# Nanobody mutations against a pyridoxamine 5'-phosphate oxidase N-terminal domain-containing protein

Target, from Actinomycetes: MKTFDEGAARAFLAEPHVGVLAVAADGGPPAATPLWYVAEDDGTVWLVTSPTTRKARLLPGSGAATLVVHTVSPRTRFVSVDLELTDRSPATAQESRAIASRYLSGDALEGYLQFAQDHLGEEERFTFTPTRYRFADLTM

Starting nanobody, numbered sequentially: QVQLQESGGGLVQPGGSLRLSCAASGTTFSEYVNGWYRQAPGKERELVASIIIEAMTNYAESVEGRFTISRDNVKNTLYLQMNSLKPEDTAMYYCRDYSTKSWGQGTQVTVSS

Here is the predicted structure of the unmutated complex.
């Protein structure tokens, strides 16, 4: 029996790729949006978003989401991870910087942080525990 | 000498569509935040749509589902596709690049009922 996929999946999630979060909706297409996330060493996944977004409005009722992360270069890899919502709290400035720092640096990071302060209002942190991983590394 | 030049505004009937363009010179649109703003007479300029890396986008609630921001980094151009236009969308529209803190001169959109 091979059980190596979780380790590879978590290593891939630790790389700063943009993910797509899918949140089920009652009676319609899911919310599916690209976003930044943090995958912690203990497997915890969290993200920051405005409480007014469709995904933020759906998450409390759903209690679950799926995060898909993929690359096509230099080779095709993807993770699909099912997530259970475990916490919802106001995002701190430190958390907002931490997640943005995964993806941006230097002037890009500081420009984003100023934009966020100017326009994104009070954001919330959503925290999840993974319940299932699917990982593929498809070499051609 | 950064310059942002908007185009594509005009007069349109309610329910119509327009596509705004913002061409940049003296800088490169990049992985930084770019945005479209609008200002109606007597109102403050407001953010309408923003884009970051890999099409991470945000929209004002009043335009979500109707407007789409996009960016062509090869042509160094930011776009705003505006569908299902309403009279309340009437405003001067501006693009902005946060990396250079630059504004364009604006393009007028008028939706007449």

All structures and binding changes here are computed predictions, and none has been measured.

## Variant 1: Y98W

What happens when tryptophan replaces Y98 in the binder's CDR3?

Prediction: The variant underperforms the starting design in silico by a wide margin. Y98 lies against target Q114, F115 and H119 and hydrogen-bonds to D118 and H119. With tryptophan, which is bulkier and lacks the hydroxyl, no reliable binding arrangement emerges. The starting sequence remains the working design.

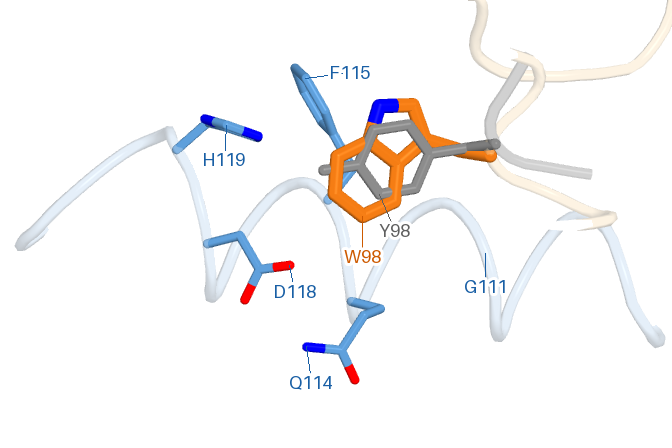
Y98W near target F115, D118 and H119, with the old side chain gray, the new one orange and target residues blue. In every panel, a dashed line is a polar contact in that particular model; the text goes by what most predictions agree on, which may be fewer bonds.

## Variant 2: Y98L

How does leucine fare at the same position?

Prediction: Y98L also underperforms badly in silico, and its placement on the target is uncertain. Leucine offers neither tyrosine's ring nor its hydrogen bonds, so hydrophobicity alone seems insufficient here. Y98 stays.

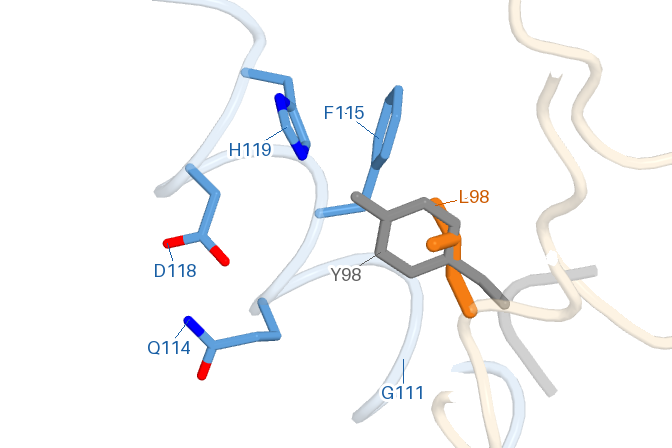
Y98L beside target Q114, F115, D118 and H119.

## Variant 3: Y32N+Y98W

What if Y98W is paired with asparagine at position 32 of CDR1?

Prediction: The pair outperforms the working design in silico and replaces it. Y32 rests on target A108, which N32 only grazes. W98 lies against helical G111 and F115, without tyrosine's hydrogen bonds.

Since Y98W fails alone, its effect depends on position 32. Perhaps removing one large ring lets another settle over glycine, which has no side chain to obstruct it. Y32N is untested alone, so the gain belongs to the pair.

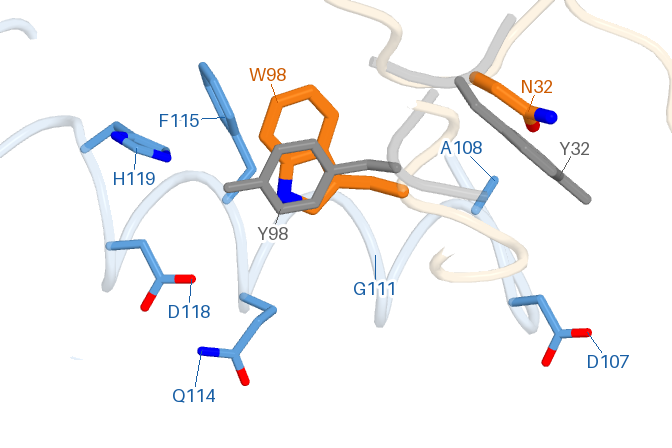
Y32N+Y98W with target A108, G111, F115 and H119.

## Variant 4: S50E

What does glutamate do at position 50 of CDR2?

Prediction: In silico, S50E falls far below the working design and yields no dependable pose. The small serine sits against target F115, where a longer, charged side chain probably fits poorly and loses contact with water. S50 is kept.

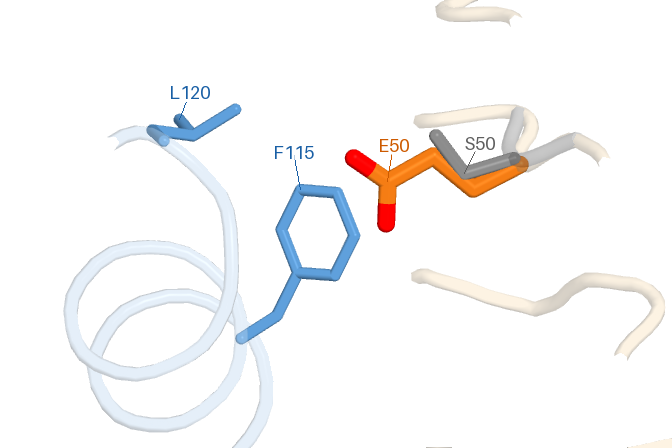
S50E laid onto the earlier design's pose, near target F115 and L120.

## Variant 5: I52F

How does the binder respond to an aromatic ring at CDR2 position 52?

Prediction: The variant strongly underperforms in silico and is dropped. Both isoleucine and phenylalanine contact target W36 and Y112, so the contacts do not explain the loss. The rigid ring may simply be the wrong shape for the space.

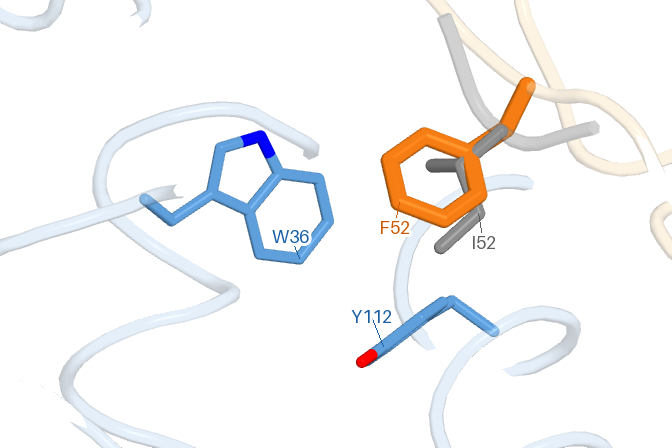
I52F with target W36 and Y112.

## Variant 6: S99G

What follows from removing the side chain at CDR3 position 99?

Prediction: S99G is about level with the working design in silico. Serine touches target D107, while glycine only brushes it, suggesting that serine contributes little overall. The working design is unchanged.

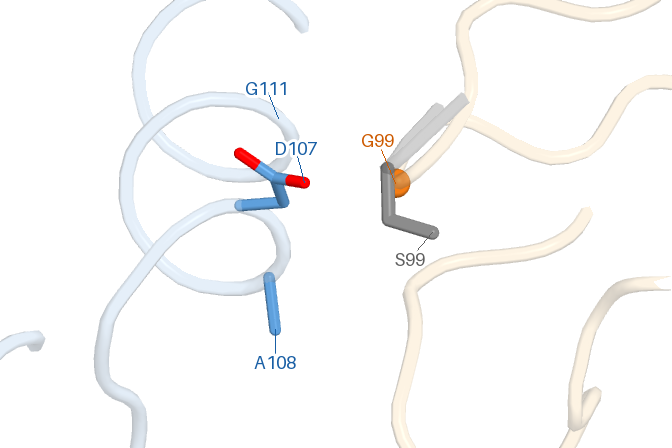
S99G near target D107, A108 and G111.

## Variant 7: S50D+S99W

How do aspartate at binder position 50 and tryptophan at 99 perform together?

Prediction: They underperform severely in silico, leaving the complex unresolved, and neither is kept. Serines that contact target F115 and D107 give way to a charge and a large ring. S50D echoes the charge of S50E, but either mutation could be responsible.

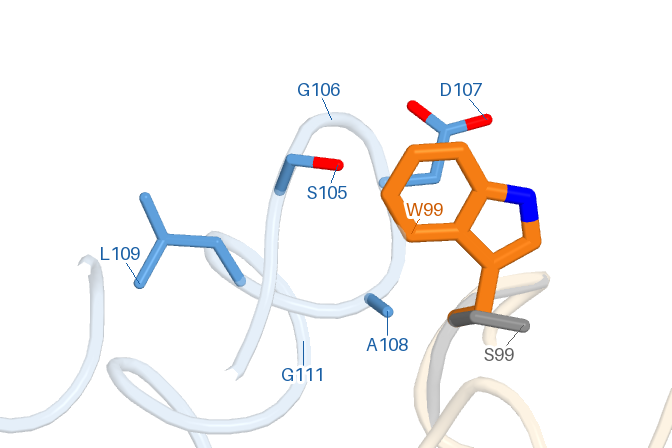
S99W laid onto the earlier design's pose, near target G106, D107, A108 and G111.

## Variant 8: I52T

What is the effect of threonine at binder position 52?

Prediction: The result is a large underperformance in silico, with no trustworthy pose. Threonine is branched like isoleucine, but smaller and polar, so it probably covers target W36 and Y112 poorly. Together with I52F, this suggests that both shape and hydrophobicity matter. I52 stays.

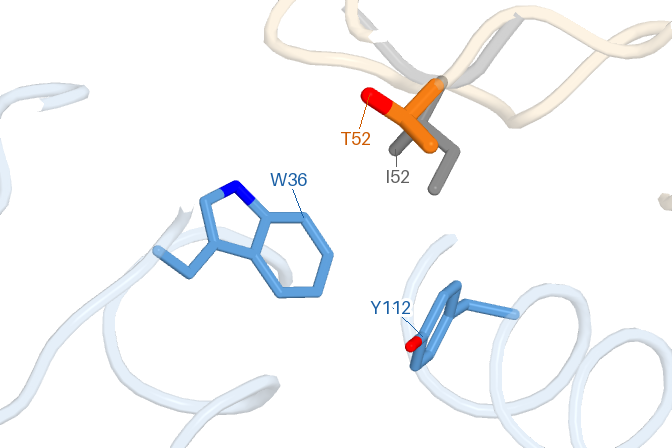
I52T laid onto the earlier design's pose, beside target W36 and Y112.

## Variant 9: I53M

What changes with methionine at position 53 of CDR2?

Prediction: I53M outperforms in silico and becomes the working design. I53 reaches target W36 and Y103 in the starting complex, but by this stage contacts only V18. M53 meets V18, W36, Y103 and L104. Its longer, flexible chain plausibly extends further into this hydrophobic patch.

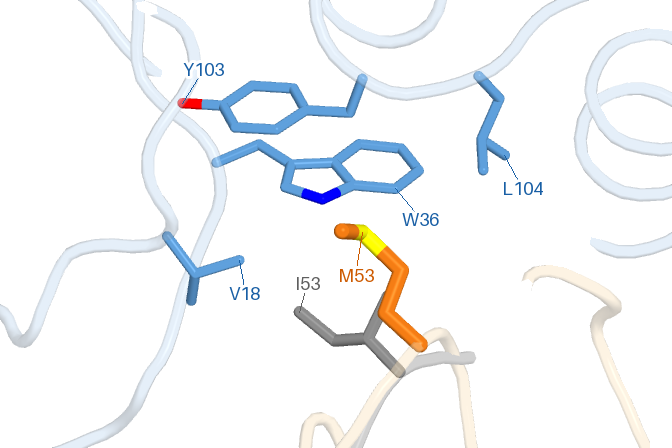
I53M with target V18, W36, Y103 and L104.

## Variant 10: V33T

How does exchanging a methyl for a hydroxyl at CDR1 position 33 play out?

Prediction: The variant underperforms in silico, so valine stays. V33 contacts target Y112 and F115, whereas T33 keeps only F115, and binder M53 also loses target V18. The two side chains are similar in size, which points to polarity as the likely problem.

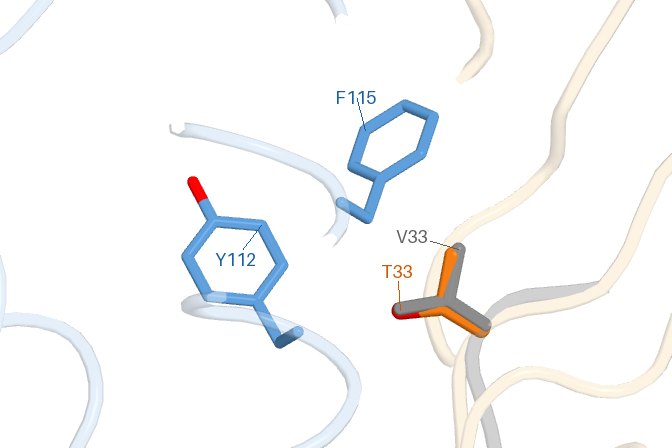
V33T beside target Y112 and F115.

## Variant 11: S99A

Where does alanine at binder position 99 leave the design?

Prediction: It outperforms the working design in silico, and A99 is carried forward. Both serine and alanine touch target D107, so the contacts offer no clear explanation. Alanine may preserve the fit that glycine loosens while avoiding the cost of partly burying a hydroxyl.

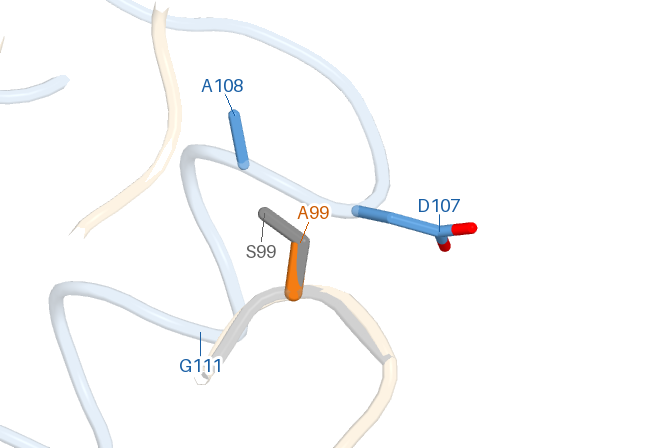
S99A near target D107, A108 and G111.

## Variant 12: A55P

What does proline do at position 55 of CDR2?

Prediction: Outperforming in silico, A55P joins the working design. Alanine only skims target P34, whereas proline rests against both P34 and V18. Its ring adds nonpolar surface and may steady the loop.

Other contacts shift too. Binder I52 gains target F115, while W98 loses contacts it has by now made with Q114, D118 and H119, so the benefit need not be purely local.

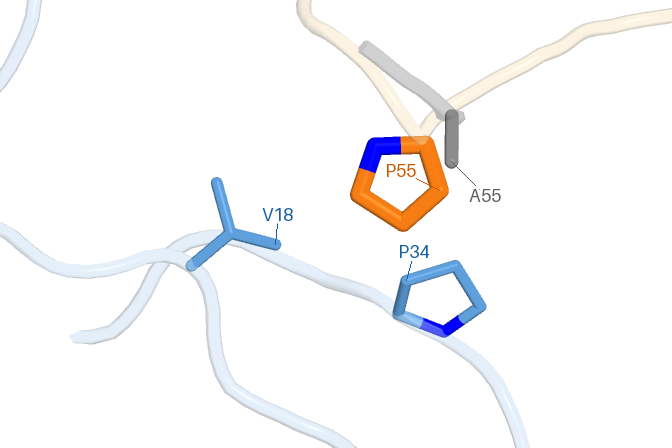
A55P with target V18 and P34.

## Variant 13: N34T+E54I

What comes of combining threonine at CDR1 position 34 with isoleucine at CDR2 position 54?

Prediction: The pair roughly matches the working design in silico and is not adopted. Binder position 34 makes no consistent target contact with either residue, and position 54 only grazes target V18 before and after. Both seem too peripheral for these changes to matter.

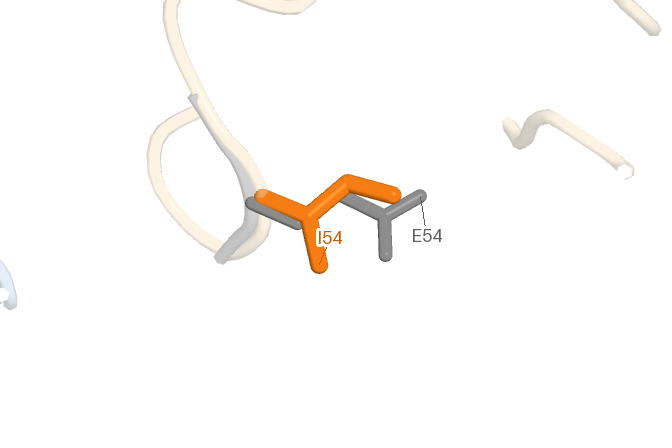
E54I, with no target residue close enough to be drawn.

## Variant 14: V33T

How does V33T fare now that the binder carries A99 and P55?

Prediction: Once more it underperforms in silico and is set aside. Threonine again keeps target F115 but loses Y112. The repeat strengthens the inference that these rings favor a nonpolar neighbor.

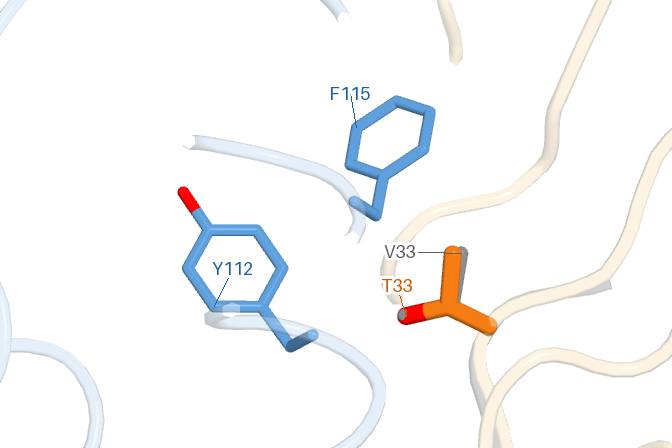
V33T with target Y112 and F115.

## Variant 15: M56W

What happens with tryptophan at position 56 of CDR2?

Prediction: M56W underperforms heavily in silico, and methionine stays. M56 spans target V18, P34, L35 and W36, but tryptophan retains only P34. Binder I52 also loses target W36, and M53 loses L104. The rigid ring probably cannot follow the surface as methionine does, and displaces the loop.

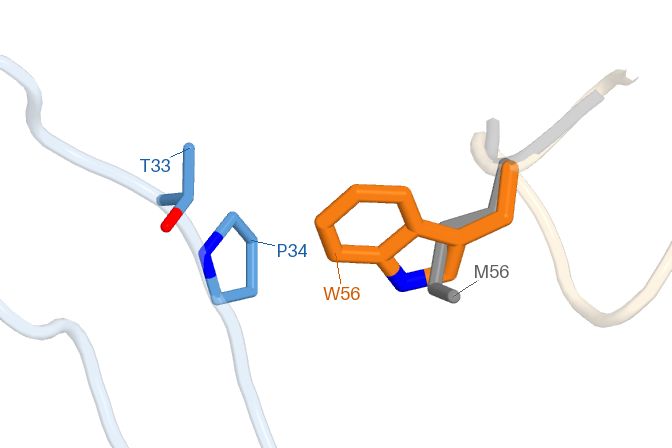
M56W near target T33 and P34, with the old binder laid onto the new pose.

## Variant 16: N34T

What does the binder's N34T mutation do by itself?

Prediction: In silico it performs about on a par with the working design, which is retained. Neither side chain engages the target consistently, in keeping with the neutral result for N34T+E54I.

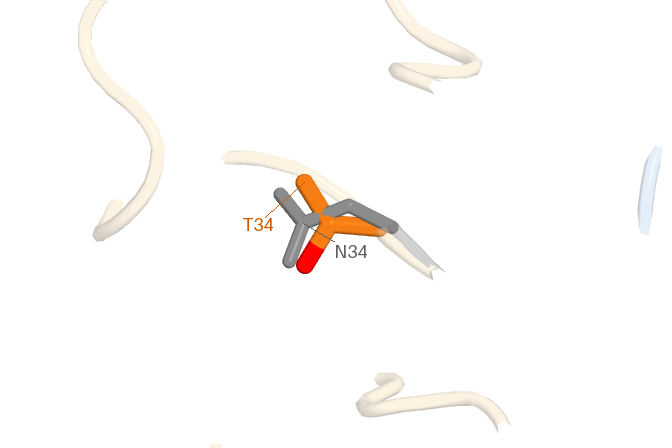
N34T, with no target residue near enough to show.

## Variant 17: S30R

What is the effect of arginine at position 30 of CDR1?

Prediction: The variant is essentially tied with the working design in silico and is not taken up. Neither serine nor arginine forms a lasting target contact, so the added charge apparently finds no partner.

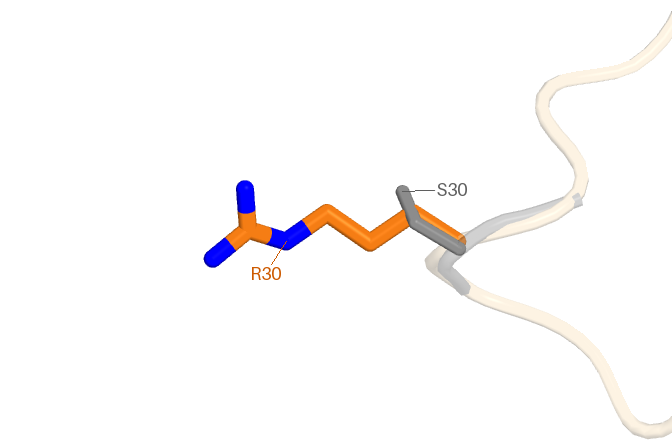
S30R, with no target residue within drawing range.

## The final design

The best design carries Y32N+I53M+A55P+Y98W+S99A. It far outperforms the starting nanobody in silico, and its interface is predicted with confidence.

Final sequence: QVQLQESGGGLVQPGGSLRLSCAASGTTFSENVNGWYRQAPGKERELVASIIMEPMTNYAESVEGRFTISRDNVKNTLYLQMNSLKPEDTAMYYCRDWATKSWGQGTQVTVSS

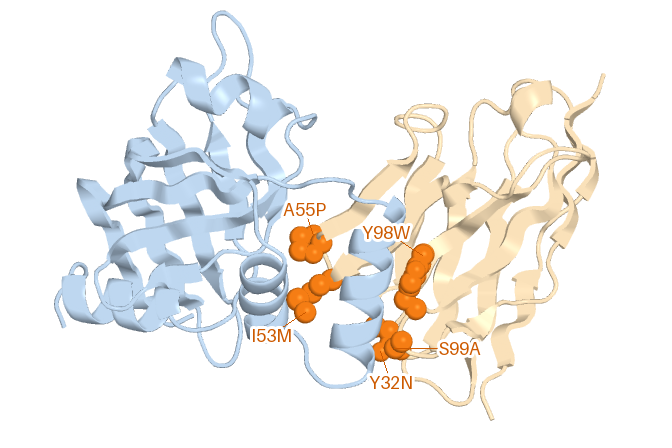
The whole final complex, with the target pale blue, the binder pale orange and side chains that differ from the start as orange spheres.

## What this target wants from a binder

The predictions favor close-fitting, largely nonpolar side chains across two patches. On target V18, P34, L35, W36, Y103 and L104, CDR2 does best with flexible methionines at 53 and 56 and proline at 55. Binder I52 links target W36 to the second patch, the helical face bearing Y112 and F115.

On that face, the predictions favor nonpolar V33 and small, uncharged S50 in the binder. Its W98 covers target G111 and F115, but is favored only when paired with N32, and its compact A99 suits the spot beside target D107. Binder framework residues Y37 and L47, never mutated here, complete the interface: Y37 hydrogen-bonds to target H119, and L47 contacts F115 and H119.

The predictions argue against negative charge at binder position 50, threonine at 33 or 52, large rings at 52 or 56, and replacing Y98 on its own with leucine or tryptophan. The mutations tried at 30, 34 and 54 make little computed difference.